# Mutating a minibinder against a Streptomyces SRPBCC domain-containing protein

Target, an SRPBCC domain-containing protein from Streptomyces: MPEQQTIPDVRKSVTVAATPEHCFAVFTERPMDWWPPSHVLLKKERAGLAFEPGVGGHYYEWDVEGNRIDWGRVLAWEPGRRLVMTWRIDANWQSVPDDERASRIEVEFIRVDDTHTRVELAHVALERHGEGADRIFRALDGPSPGETLELFAKAI

Starting binder: HHEHWVSDEEYERLLEELMARIRRAGAEYKRLAALAGSQGERNRLFHRFQQEAFALIDEFMEESGDEDGEEATAEFRAYLFSLF

All structures and effects described here came from computation, not from experiment.

## Mutant 1

Four binder mutations came together: phenylalanine 46 to leucine, phenylalanine 54 to tryptophan, leucine 80 to histidine and phenylalanine 84 to leucine. On the target, Phe46 had covered Pro37, Ser38 and Val40, while the others had met Lys43, Ser38 and His39, respectively.

The predicted grip loosened sharply. No reliable complex emerged, and no single mutation could be blamed.

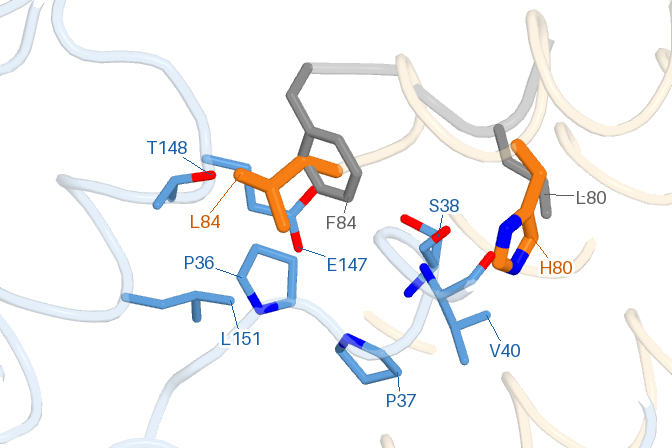
Phenylalanine 84 to leucine and leucine 80 to histidine, overlaid on the earlier pose near target Ser38 and Glu147, with old side chains gray, new ones orange and target residues blue. Throughout, dashed lines are the polar contacts of just the one model drawn; the description keeps to bonds found in a majority of the models.

## Mutant 2

The mutation was phenylalanine 84 to methionine, at the binder's last residue, which had rested against target His39.

The mutant was predicted to bind less avidly. Met84 only brushed that area, and binder Phe81 lost target Leu140. A flexible chain probably replaced the flat ring poorly.

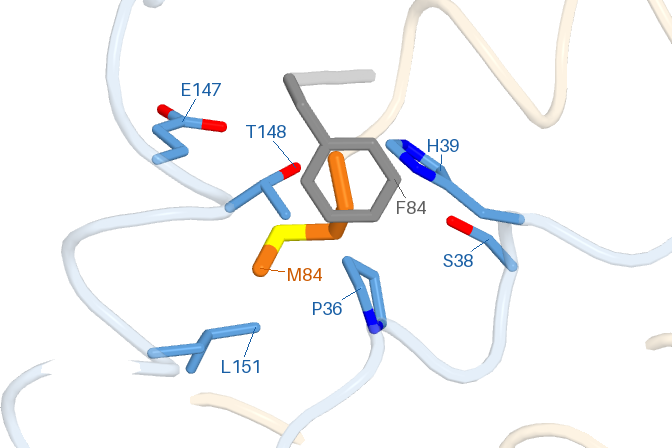
Phenylalanine 84 to methionine, near target Pro36, His39 and Glu147.

## Mutant 3

In binder helix 3, alanine 74 went to leucine. Its backbone had hydrogen-bonded to target Trp93.

The predicted advantage went to the running best. Leu74 met target Asn92 instead, and binder Arg77 and Phe81 lost target Leu42 and Leu140, respectively. The extra bulk may have nudged the helix.

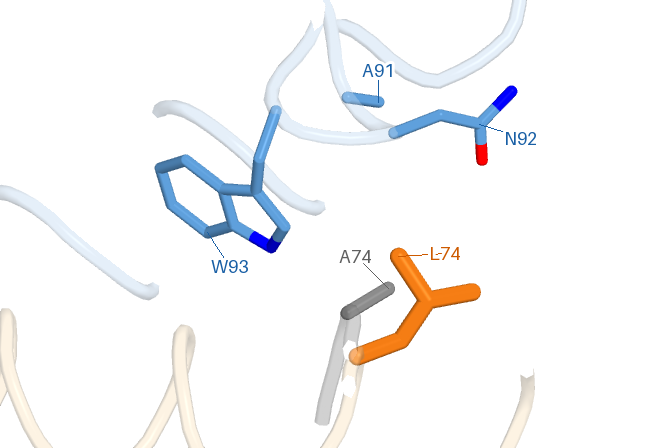
Alanine 74 to leucine, beside target Asn92 and Trp93.

## Mutant 4

Next came phenylalanine 81 to isoleucine, in binder helix 3. The ring had sat among target His39, Leu41, Trp87, Trp93 and Leu140.

The mutant was predicted to fall far short of the running best, and its placement was uncertain. A smaller, branched side chain probably could not fill this largely hydrophobic pocket.

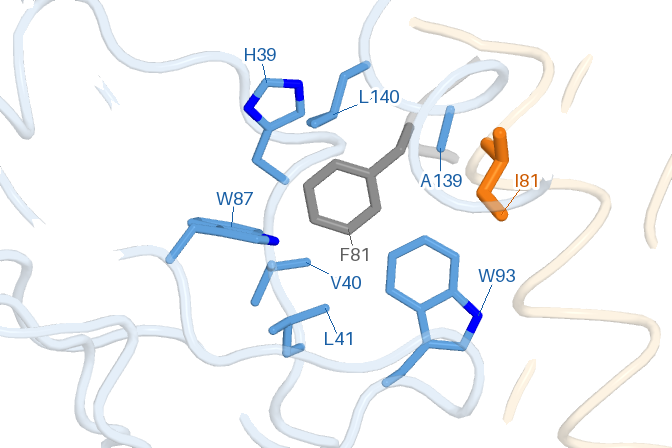
Phenylalanine 81 to isoleucine, among target His39, Leu41, Trp87 and Trp93.

## Mutant 5

This combined glutamine 39 to histidine, phenylalanine 46 to leucine, arginine 77 to tyrosine and phenylalanine 81 to histidine. Binder Gln39 had hydrogen-bonded to the target backbone at Met32 and Trp35, and Arg77 at Val40, Leu41 and Leu42. The phenylalanines had occupied the target's Pro37 patch and the pocket.

Predicted affinity fell steeply, with no trustworthy pose. Disturbing both hydrogen-bonding sites and two aromatic contacts at once was plausibly too much.

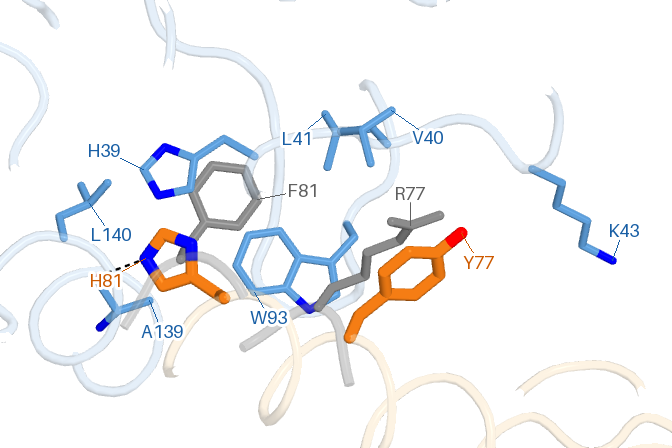
Phenylalanine 81 to histidine and arginine 77 to tyrosine, near target His39, Leu41 and Trp93.

## Mutant 6

The binder took tyrosine 29 to arginine, alanine 74 to glycine, phenylalanine 81 to tyrosine and phenylalanine 84 to methionine. Tyr29, in helix 1, had grazed target Pro37 and Ser38; the others had met Trp93, the pocket and His39.

Computed affinity was far lower than the running best's, and the docking was unresolved. A buried hydroxyl or a helix-loosening glycine could have contributed, but neither was tested alone.

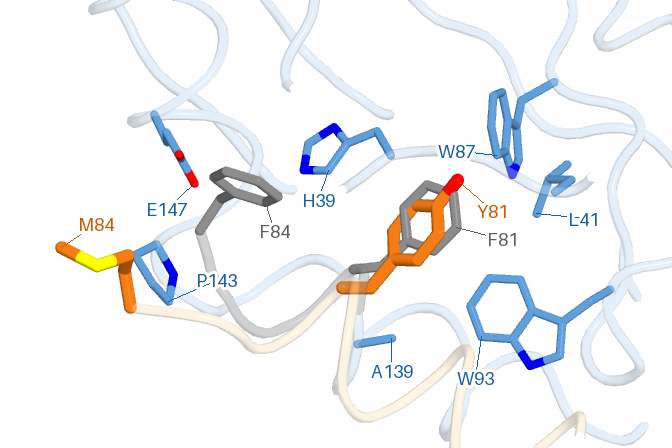
Phenylalanine 81 to tyrosine and phenylalanine 84 to methionine, near target His39, Trp87 and Glu147.

## Mutant 7

The mutations were arginine 42 to leucine, arginine 77 to isoleucine, alanine 78 to isoleucine and phenylalanine 81 to tryptophan. Binder Arg42 had skimmed target Pro37 and Leu151, Arg77 and Ala78 had both touched target Trp93, and Phe81 had filled the pocket.

The predicted grip neither tightened nor loosened appreciably, so the running best stayed. Binder Ile77 lacked the arginine's hydrogen bonds, but Trp81 reached target Trp35 and Trp71 and bonded to the Val40 backbone. Salt bridges to target Glu147 and Arg138 also appeared. Gains may have offset losses.

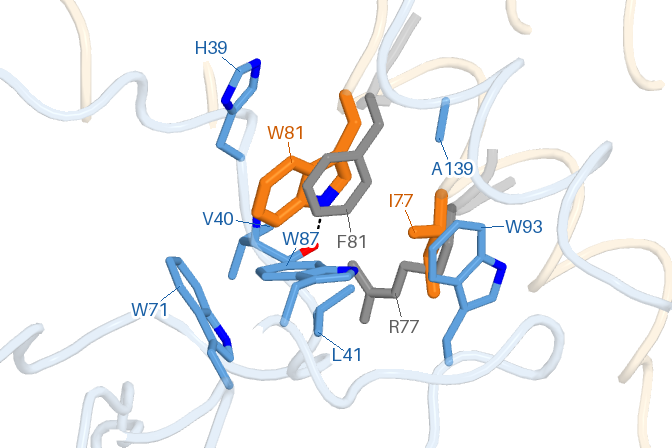
Phenylalanine 81 to tryptophan and arginine 77 to isoleucine, near target Val40, Trp71 and Trp93.

## Mutant 8

In binder helix 2, phenylalanine 54 went to tyrosine. The ring had lain against target Lys43.

The mutant was predicted to bind more avidly, and it became the running best. Tyr54 kept that contact, while two hydrogen bonds elsewhere disappeared, so the contacts did not explain the gain. A hydroxyl may simply suit the lysine's polar surroundings.

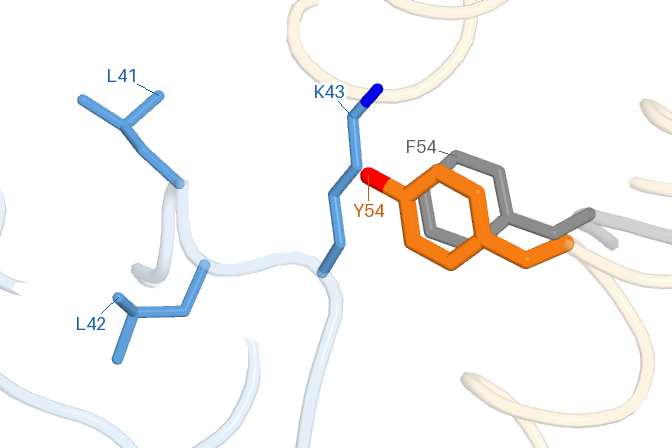
Phenylalanine 54 to tyrosine, beside target Leu42 and Lys43.

## Mutant 9

The mutation was tyrosine 29 to leucine, at a binder position that had only grazed target Pro37 and Ser38.

The running best held a large predicted advantage. Leu29 made no lasting contact with the target. So small a loss hardly explained the result; perhaps the tyrosine supported the binder's own fold.

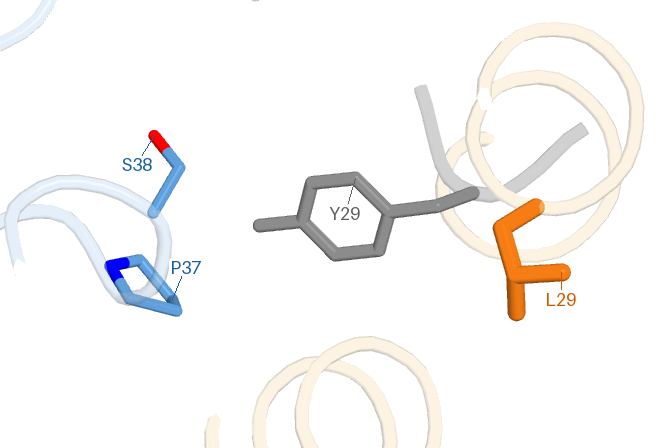
Tyrosine 29 to leucine, near target Pro37 and Ser38.

## Mutant 10

This paired glutamate 17 to alanine with phenylalanine 84 to asparagine. Binder Glu17, in helix 1, had no persistent target contact, while Phe84 now lay against target Pro36, His39 and Glu147.

The mutant was predicted to outbind the running best, and both mutations were kept. Binder Asn84 lightly touched target Lys12 and the stretch from Asp141 to Glu147. A polar end might suit those surroundings better than methionine suited its site, but helix-favoring Ala17 could also have helped.

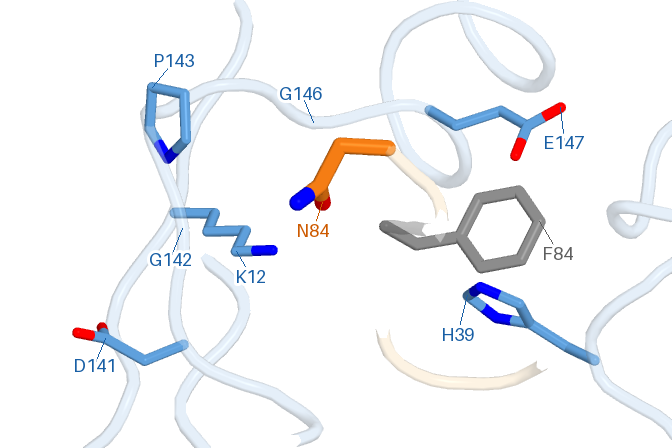
Phenylalanine 84 to asparagine, near target Lys12, Asp141 and Glu147.

## Mutant 11

The binder took tyrosine 54 to phenylalanine, a reversion at the contact with target Lys43, and alanine 78 to leucine, beside target Trp93.

Predicted affinity dropped heavily. Binder Leu78 met target Ala139 instead, and binder Gln50 and Arg77 each lost a hydrogen bond. The reversion probably cost something. Leucine may have added strain, although isoleucine had fitted here in mutant 7.

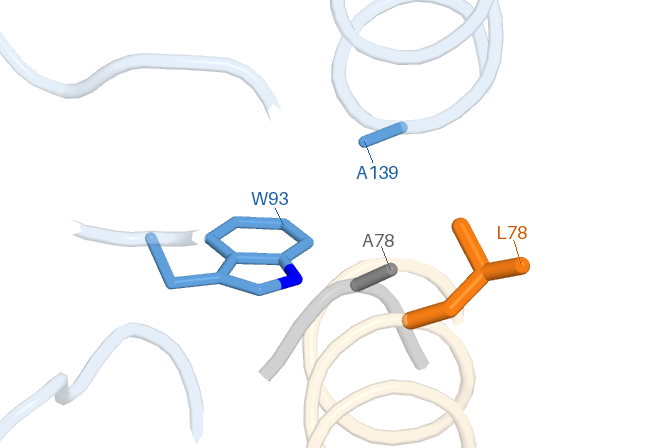
Alanine 78 to leucine, near target Trp93 and Ala139.

## Mutant 12

This combined tyrosine 29 to lysine, arginine 77 to lysine, leucine 80 to alanine and serine 82 to threonine. On the target, Tyr29 and Leu80 had touched Ser38, Arg77 had bonded to the Leu41 and Trp93 backbones, and Ser82 had met Ala139.

Modelled affinity was much lower than the running best's. Binder Lys77 kept only the Leu41 hydrogen bond, perhaps because lysine bridges acceptors less readily, and contacts at 80 and 82 thinned. Losing Tyr29, already costly alone, might have been enough.

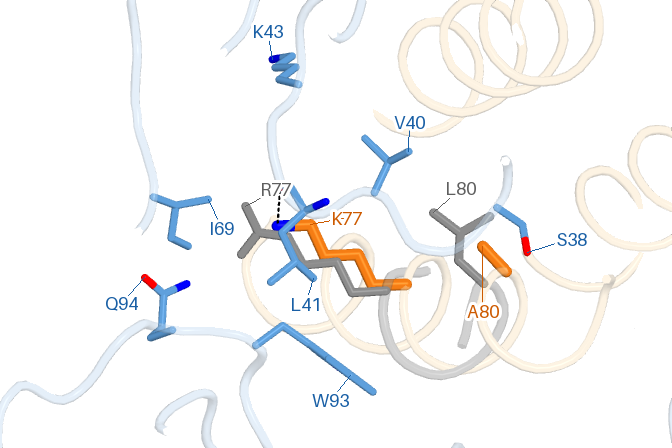
Arginine 77 to lysine and leucine 80 to alanine, near target Ser38, Leu41 and Trp93.

## Mutant 13

The mutations were arginine 42 to isoleucine and leucine 83 to alanine. Binder Arg42 had sat near the similarly charged target Lys154, and Leu83, in the tail, had brushed target Ser38, His39 and Glu147.

The predicted grip loosened. Both replacements made only light contact, and binder Gln39 lost target Asp33, Trp34 and Trp35. That loss may have outweighed any relief from repulsion.

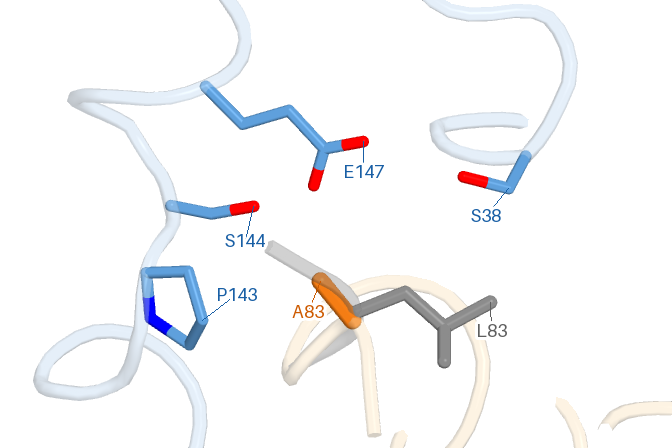
Leucine 83 to alanine, near target Ser38, Ser144 and Glu147.

## Mutant 14

The binder took arginine 42 to leucine, histidine 47 to methionine, leucine 83 to alanine and asparagine 84 to serine. Arg42 had neighbored target Lys154, His47 had rested on target Glu45, and the tail pair had skimmed the area around target Glu147.

The mutant was expected to bind far less avidly. Binder Met47 still met target Glu45, but the tail lost most of its light contacts, and binder Gln50 and Arg77 changed hydrogen-bond partners. Removing polar groups and trimming the tail may both have hurt.

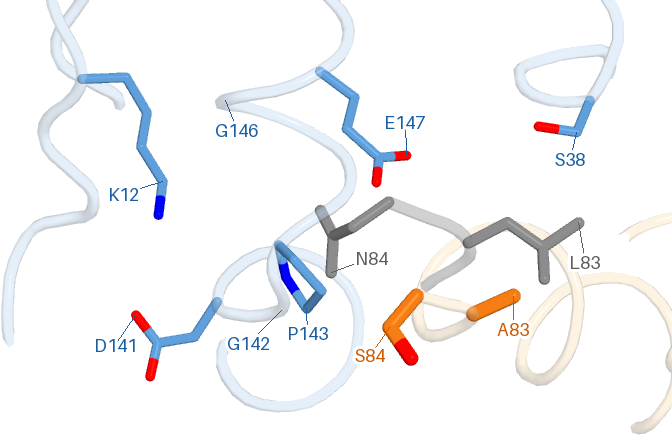
Asparagine 84 to serine and leucine 83 to alanine, near target Pro143 and Glu147.

## Mutant 15

Binder helix 2 took glutamine 39 to asparagine, asparagine 43 to glutamine, histidine 47 to asparagine and serine 64 to threonine. On the target, Gln39 had engaged Asp33 through Trp35, Asn43 had grazed Met32 and Pro37, and His47 had met Glu45. Ser64 had no regular partner.

The predicted advantage went to the mutant, and all four mutations were carried forward. Binder Asn39 bonded to the backbones of both target Met32 and Trp35, Gln43 settled against target Pro37, and Asn47 hydrogen-bonded to target Glu45. Better-matched amide lengths probably helped, though no mutation was isolated.

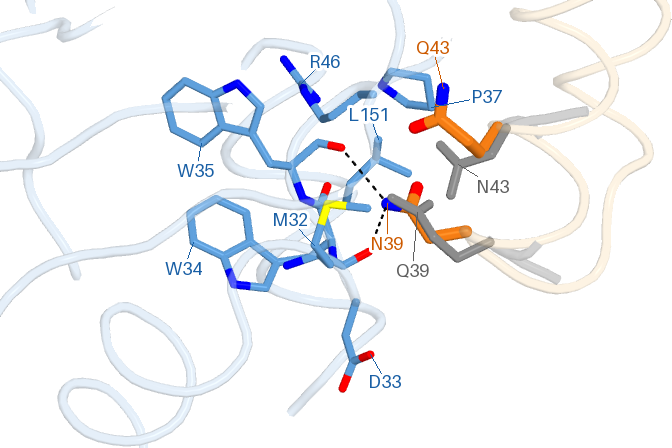
Glutamine 39 to asparagine and asparagine 43 to glutamine, near target Met32, Trp35 and Pro37.

## Mutant 16

This combined arginine 42 to leucine, glutamine 43 to glutamate, alanine 74 to leucine and phenylalanine 81 to isoleucine. Binder Arg42 and Gln43 had lain against target Pro37, Ala74 against target Asn92, and Phe81 in the pocket.

The mutant was predicted to underperform the running best badly, with no dependable binding mode. Leu74 and Ile81 had each hurt alone and probably did so again.

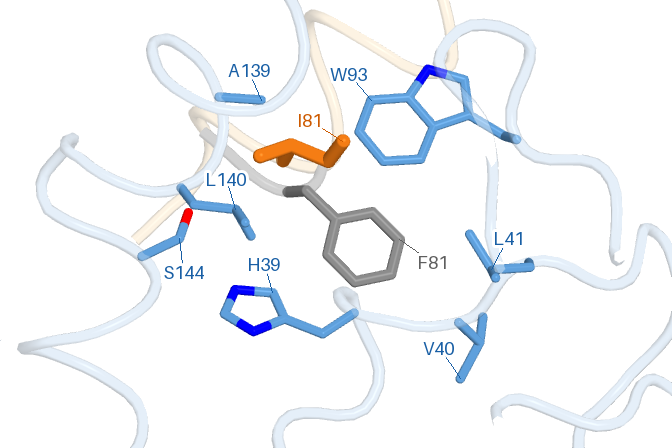
Phenylalanine 81 to isoleucine, among target His39, Leu41 and Trp93.

## Mutant 17

The mutations were phenylalanine 46 to threonine and leucine 80 to tyrosine. Binder Phe46 had covered target Pro37, Ser38 and Val40, and Leu80 had adjoined that same serine.

Predicted affinity fell sharply, and the complex could not be placed with confidence. Threonine may have left the patch uncovered, or tyrosine may have crowded it.

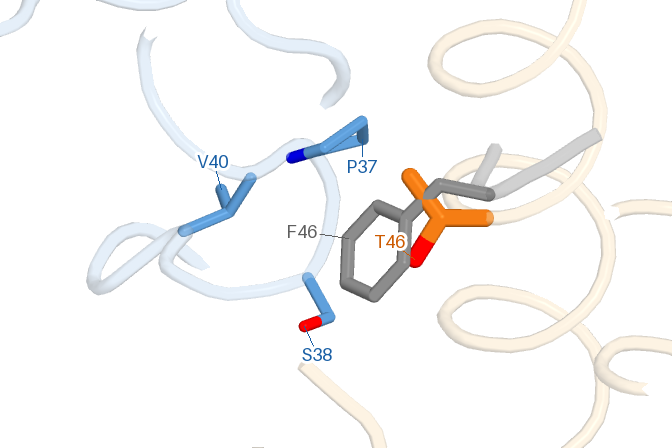
Phenylalanine 46 to threonine, near target Pro37, Ser38 and Val40.

## The overall best and what this target wants

Mutant 15 was the overall best, with a confidently modelled interface and far better predicted binding than the start.

Final binder: HHEHWVSDEEYERLLEALMARIRRAGAEYKRLAALAGSNGERQRLFNRFQQEAYALIDEFMEETGDEDGEEATAEFRAYLFSLN

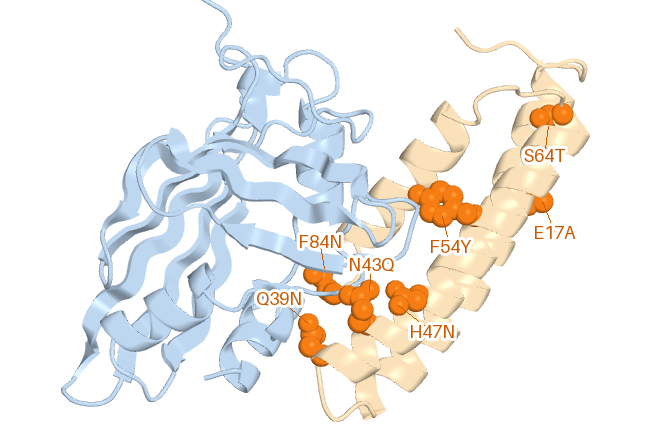
The final complex, with the target pale blue, the binder pale orange and side chains that differ from the start as orange spheres.

The predictions favored a large aromatic at binder position 81, in the pocket formed by target His39, Leu41, Trp87, Trp93 and Leu140. Phenylalanine served, and tryptophan was tolerated alongside other mutations. They also favored keeping binder Phe46 and Leu80 over the target's Pro37–Ser38 patch, although neither was changed alone.

Around that core, the favored binder side chains could form hydrogen bonds: Asn39 and Gln50 to exposed target backbone, Arg77 to the backbone of target Leu41 and Trp93, and Asn47 to target Glu45. Binder Tyr54 was preferred over phenylalanine beside target Lys43. Gln43 and a polar Asn84 belonged to favored combinations.

The predictions argued against isoleucine at binder position 81, leucine at 74 and methionine at 84. They also argued against replacing binder Tyr29, however slight its contact with the target looked.